Student: A tryptophan stands out in a loop between greasy helical stretches of this target, a nuclear transport factor 2 family protein from Cytophagales. What suits such a site?

Target: MHEAIIRDFYTAFNRKDYAAMQALYHPQATFYDPVFQQLDTAEVKAMWQMLLTASRDLAVKAHTIQTTGNRGSCTWEACYTFSRTGRLVHNIVQATFEFRDGKIYRHTDRFDFWRWSRQALGAAGWLLGWSPMVRNKVRQTARRGLDAFLAARR

Starting minibinder: MTAKEFFEEFAELIERGEARKAIKLFKSFLNADPKNKEELRRYVRDMKRKNSGRYRDLLNFLAFLVD

The two are predicted to dock like this:
């Protein structure tokens, strides 16, 4: 049951079917990752829509799906072009879930930011990607993009 | 310091692996004159238009930082 929710989420993600992804969230869900940080339900739904609407070459695959009680986890991998630099990224993400009423209630993604920055930003990202300067710029850019997307829908 | 002079020194520091010096130079350059951020944006945009293959990745990185 909960395993199927996780499989359906990443099947939809790979298809760029953000509406199917959005439908799997509980109305009071929360999301966290190192880039967007804490998002409420409306924000996480908008984030997936924004990312998939902008995507041209995204490929997503989940594996190592485990569920116990009302919790679940998996590893998922994404391959895409980071538009700001034109560089190819292969990101590896650890996802954890808490379920409520057959929906995703709490969703947390974790990944190695330094590994991501090395790929996305090149040699300077390798050398400087550990720094608050680069991390804060990535976070700022992501938040600004999401806020603009939300504003455009209103 | 001009945006060109900054770029040349920054590129050299990156090539030598001088991470902390590169960060210090970047912050110092942007703090020294309020016009420097826009001058660097312009310089990077012009350099990317010239299709400088040697510095492609560094120019993309700097464009991202000063966006």
């Amino acid at each position: 049951m909960h395993e199927a929710i996780i499989r359906d989420f990443y099947t939809a993600f790979n298809r760029k079917d953000y509406a199917a992804m959005q439908a799997l969230y509980h109305p009071q869900a929360t999301f966290y990752d190192p880039v967007f940080q804490q998002l409420d339900t409306a924000e996480v739904k908008a984030m997936w829509q924004m990312l998939l609407t902008a995507s041209r070459d995204l490929a997503v695959k989940a594996h190592t799906i485990q569920t116990t009680g009302n919790r679940g986890s998996c590893t998922w991998e994404a391959c895409y072009t980071f538009s700001r630099t034109g560089r190819l990224v292969h990101n590896i993400v650890q996802a954890t879930f808490e379920f409520r009423d057959g929906k995703i209630y709490r969703h947390t993604d974790r990944f190695d930011f330094w590994r991501w920055s090395r790929q996305a930003l090149g040699a300077a990202g390798w050398l400087l990607g550990w720094s608050p300067m680069v991390r804060n710029k990535v976070r700022q850019t992501a938040r600004r993009g999401l806020d603009a997307f939300l504003a455009a829908r209103r | 310091m001009t945006a060109k002079e900054f770029f040349e020194e920054f590129a050299e520091l990156i090539e030598r692996g001088e991470a902390r010096k590169a960060i210090k130079l970047f912050k110092s350059f942007l703090n020294a004159d309020p016009k420097n951020k826009e001058e660097l944006r312009r310089y990077v945009r012009d350099m990317k238009r010239k299709n400088s293959g040697r510095y492609r990745d560094l120019l993309n990185f700097l464009a991202f930082l000063v966006d």

Tutor: That tryptophan is the target's W130. Residues numbered up to 67 here are the binder's, and higher ones are the target's. All structures and binding effects are predicted from computer models, not measured.

Student: What effect do I14L in helix 1 and F61W in helix 4 have?

Tutor: Predicted binding suffers. Neither this mutant nor the start has a reliable placement on the target, so contacts cannot explain why. We keep the start.

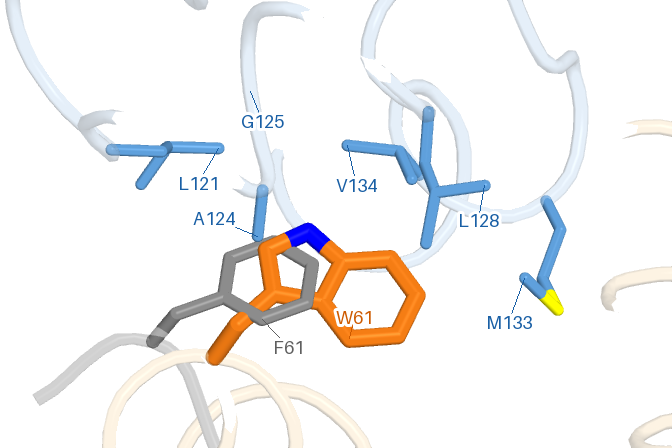
F61W near the target's L121, A124, L128 and V134, with the old side chain gray, the new one orange and target residues blue. In every panel, a dashed line is a polar contact in that particular model; only those that persist from model to model count as bonds in the text.

Student: Should I expect I14F with N60L to change binding?

Tutor: Yes, for the better in the model. A defined interface appears, with F14 against A123, A124 and L127, and L60 in helix 4 against T85. The larger ring plausibly covers that nonpolar patch well, though either substitution could be responsible. This becomes the working design.

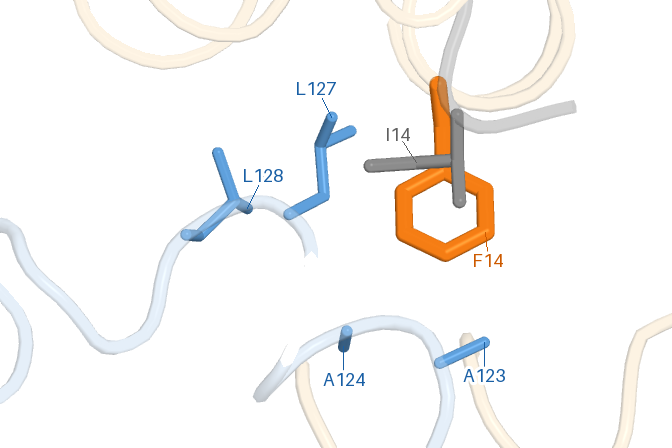
I14F beside the target's A123, A124, L127 and L128.

Student: What is the outcome of F10R with L65W?

Tutor: Severely impaired binding is predicted. F10 grazes L128 and L65 rests on K137, but the mutant has no dependable pose. A charge beside leucine or extra bulk at 65 may be at fault.

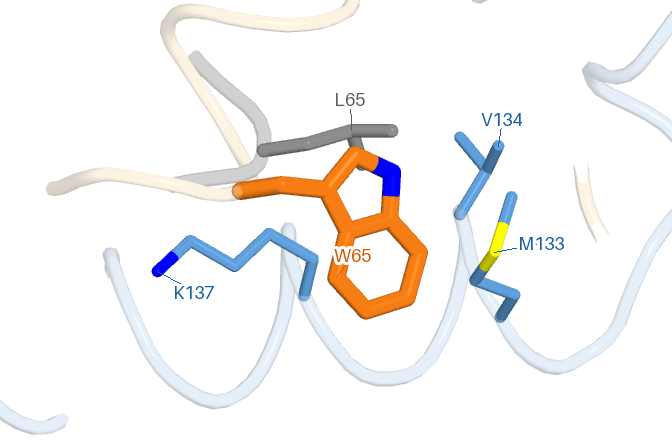
L65W laid onto the earlier design's pose, near the target's M133, V134 and K137.

Student: Does the K27M, L65E mutant hold on as well as before?

Tutor: About as well, by prediction. In helix 2, M27 leans on M133, which K27 only brushes. E65 keeps the K137 contact and adds a backbone hydrogen bond there. D57 gains a hydrogen bond to the A123 backbone, while F61 trades L121 for M133. Gains and losses may cancel, and neither substitution is kept.

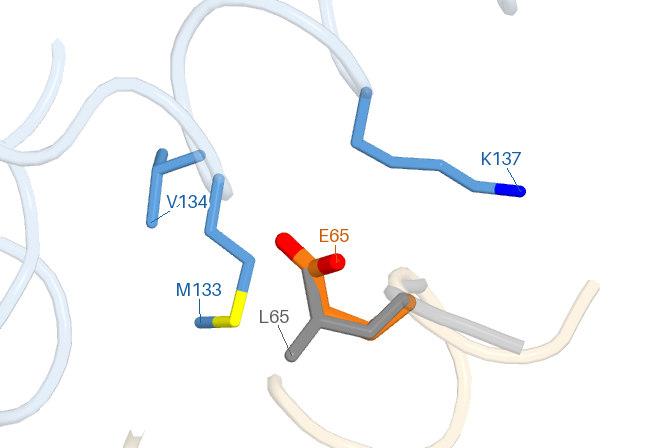
L65E beside the target's M133, V134 and K137.

Student: How do F26Y and K27H affect binding?

Tutor: Predicted binding improves greatly. Y26 stays against M133, H27 settles onto it more fully than lysine, and L65 now reaches it too. Rings suit methionine's flexible, sulfur-bearing side chain, which may explain the gain, though the credit cannot be divided. Both join the working design.

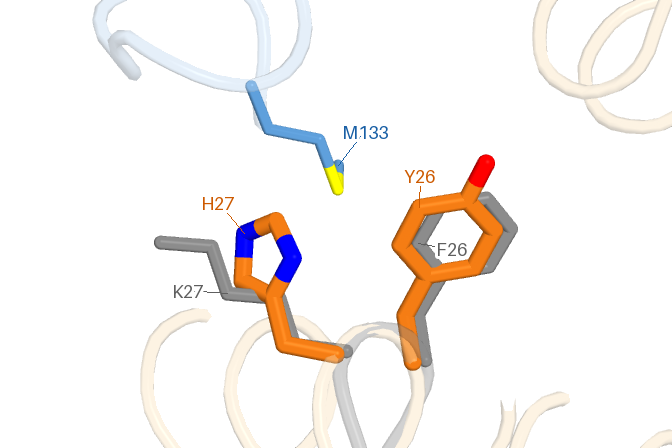
F26Y and K27H beside the target's M133.

Student: Would I23R with F61L leave binding intact?

Tutor: No, the model makes it far worse, with no trustworthy pose. I23 nestles against L128, W130 and M133, and F61 against L121, A124, L128 and V134. Arginine probably puts a charge in oily surroundings, while leucine fills less space than the ring.

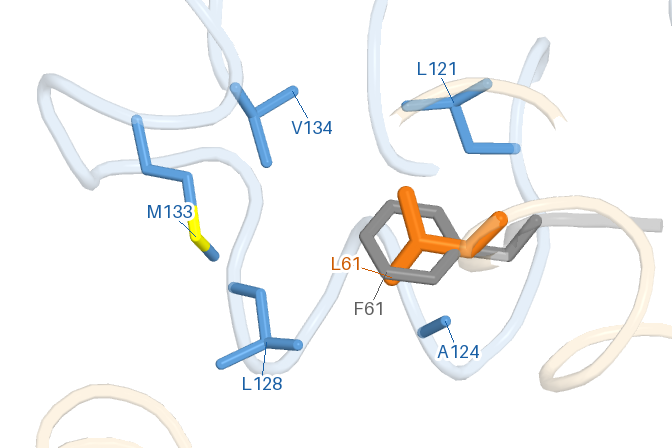
F61L among the target's L121, A124, L128, M133 and V134.

Student: What comes of L60T?

Tutor: Essentially unchanged predicted binding. L60 now only skims R84 and T85, and the smaller, more polar threonine sits against T85. This edge position seems tolerant. We keep leucine.

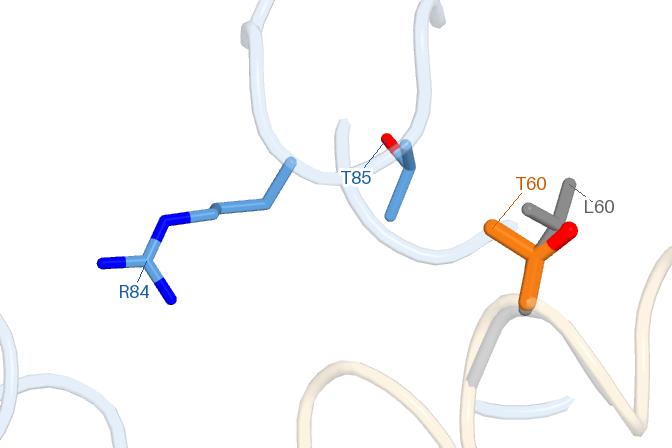
L60T beside the target's R84 and T85.

Student: Does the F10M, F14L mutant hold on as well?

Tutor: No, far less well in the model. M10 loses the light touch of F10 on L128. L14 meets L127 and L128 but gives up A123 and A124, probably leaving those small alanines uncovered. Closer contact between L60 and T85 does not compensate.

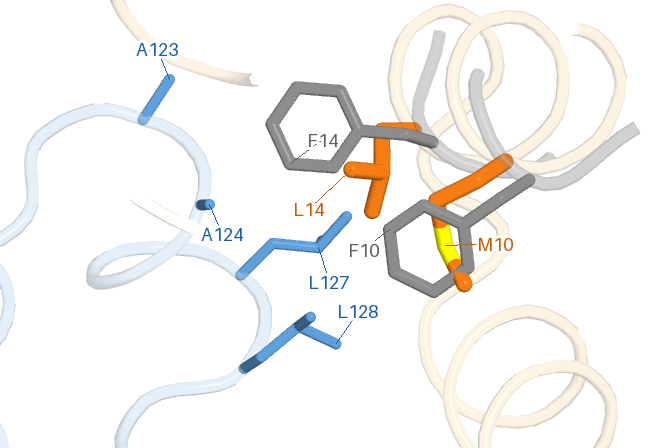
F14L and F10M near the target's A123, A124, L127 and L128.

Student: What is the effect of F10I with F64Q?

Tutor: Predicted binding suffers badly, and the pose becomes uncertain. Besides the slight F10 contact with L128, the pair removes the F64 ring from R84, K137 and V138. Polar glutamine may be a poor partner for valine and the hydrocarbon stems of arginine and lysine.

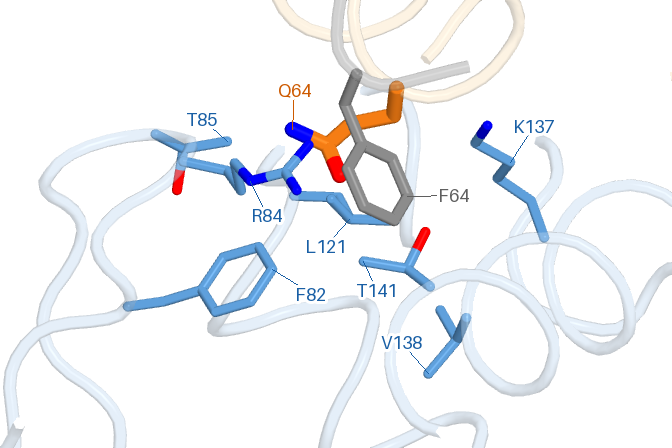
F64Q laid onto the earlier design's pose, near the target's R84, K137 and V138.

Student: Should A19Y with Y26I change binding?

Tutor: Yes, much for the worse by prediction, leaving no reliable pose. Little A19 in helix 2 sits against L127, where tyrosine may not fit, and isoleucine removes a ring from M133. Either could be costly.

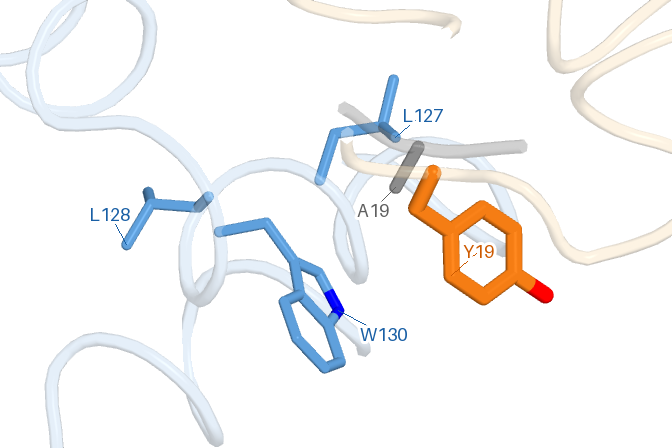
A19Y near the target's L127, L128 and W130.

Student: And the outcome of R20A with F61V?

Tutor: Greatly impaired predicted binding, again without a settled pose. R20 lies against W130, a favorable pairing for arginine that alanine cannot reproduce. Valine is also probably too short to fill the space F61 occupies.

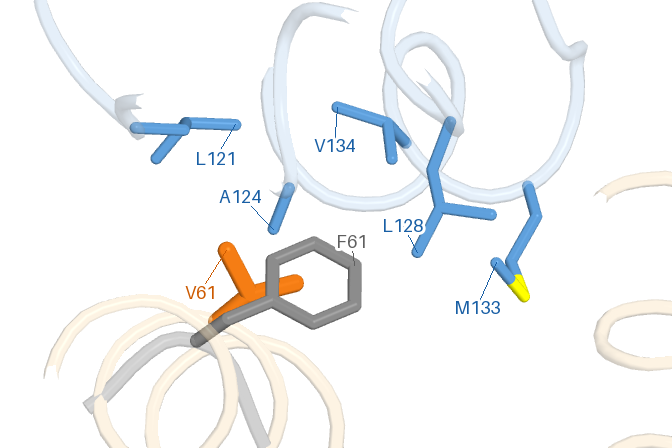
F61V among the target's L121, A124, L128, M133 and V134.

Student: Does the F14L, D67N mutant keep its hold?

Tutor: No, its predicted hold is far weaker. L14 again abandons A123 and A124, and A19 loses L127. At the binder's tail, neutral N67 keeps the backbone hydrogen bond to K137 but loses the salt bridge D67 makes with R84. K37 no longer sits near the like-charged K137, but any relief seems outweighed.

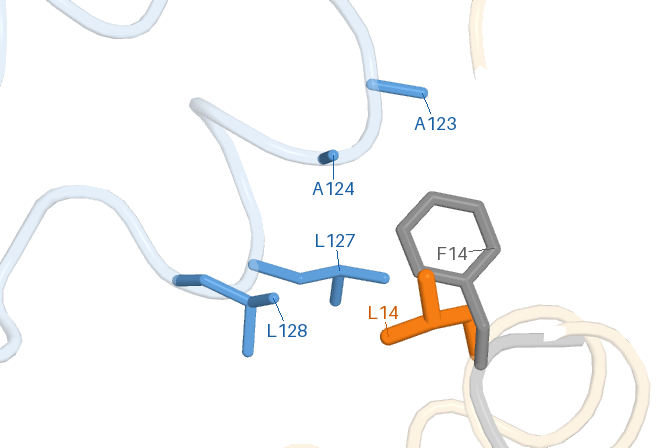
F14L beside the target's A123, A124, L127 and L128.

Student: What do Y26F and F64Y do?

Tutor: Predicted binding suffers heavily. F26 still meets M133, and Y64 keeps R84, K137 and V138 while adding F82, so the contacts do not explain it. One hydroxyl is removed and another added, and either might matter.

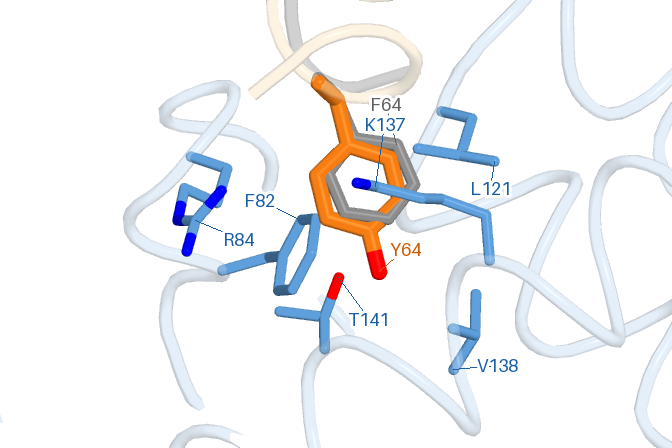
F64Y near the target's F82, R84, K137 and V138.

Student: Would L65E alone leave binding intact?

Tutor: No, it is predicted to be far worse. E65 touches M133 and K137 as leucine does, and F61 gains M133, but no salt bridge forms. Its earlier neutral result comes with K27M and a backbone hydrogen bond absent here. Perhaps a charge costs more now that position 65 lies against M133.

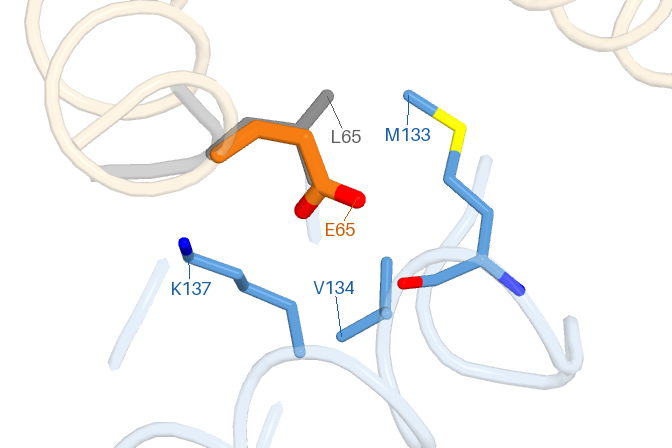
L65E beside the target's M133, V134 and K137.

Student: What is the outcome of D67Y?

Tutor: Sharply impaired binding is predicted. The R84 salt bridge and the backbone hydrogen bond to K137 both go, and tyrosine merely brushes R84, K137 and R144. This lone substitution suggests that the positive patch prefers a small acid to a ring.

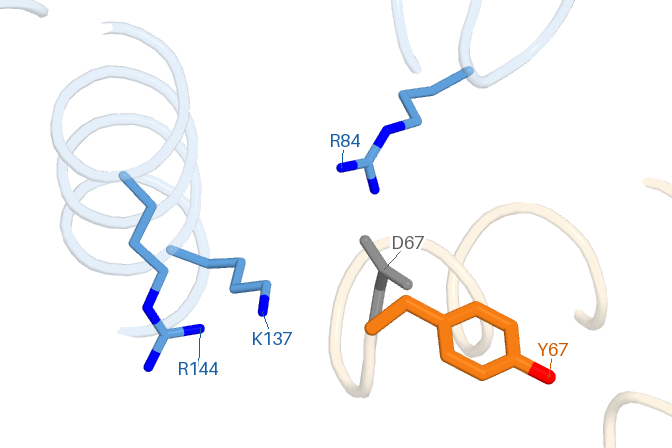
D67Y near the target's R84, K137 and R144.

Student: Does the F14S, F61T mutant hold on as well?

Tutor: No, far less well by prediction, with no credible pose. Small polar side chains replace both rings around A124, presumably leaving the nonpolar surface from L121 to V134 poorly covered.

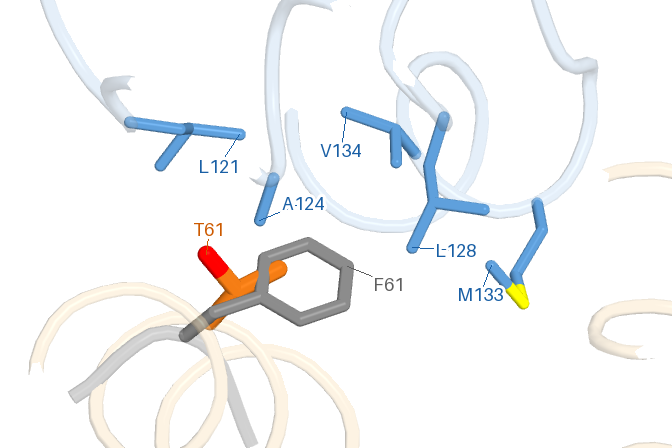
F61T among the target's L121, A124, L128, M133 and V134.

Student: How does A22V affect binding?

Tutor: Predicted binding improves. A22 in helix 2 has no consistent target contact, whereas valine reaches L128. F14 gains L128 too, and K37 is no longer close to K137. The extra methyl groups probably fill a gap. V22 joins the working design.

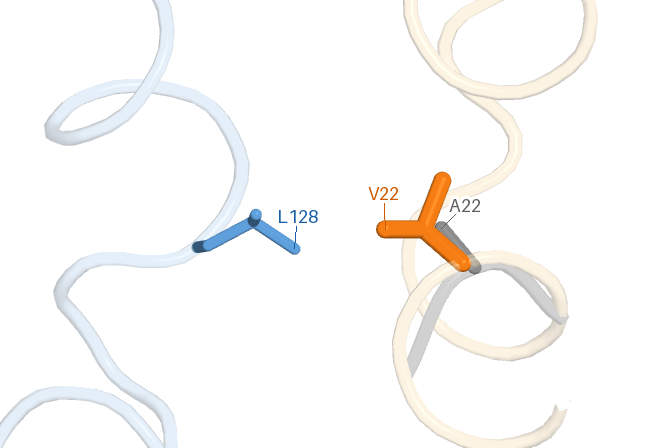
A22V beside the target's L128.

Student: Which design is best overall?

Tutor: That last one, carrying I14F, A22V, F26Y, K27H and N60L. It has a confidently modelled interface and far better predicted binding than the start.

Final design: MTAKEFFEEFAELFERGEARKVIKLYHSFLNADPKNKEELRRYVRDMKRKNSGRYRDLLLFLAFLVD

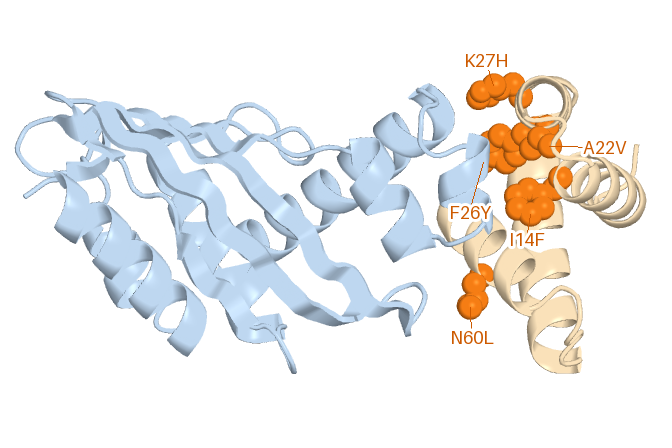
The final complex, with the target pale blue, the binder pale orange and side chains that differ from the start as orange spheres.

Student: So what does this target want?

Tutor: The predictions favor close nonpolar cover of its helical patch: phenylalanine at 14 over A123, A124, L127 and L128, and at 61 against L121, A124, L128 and V134. Between them, compact A19, V22 and I23 meet L127, L128 and W130. M133 is well served by L65 and the Y26, H27 pair. At the positive edge, F64 lies along R84, K137 and V138, and D67 pairs with R84.

They disfavor shrinking the rings, putting charge against the oily patch, and losing the acid at 67. Most of that evidence comes from paired substitutions, so the individual preferences remain inferences.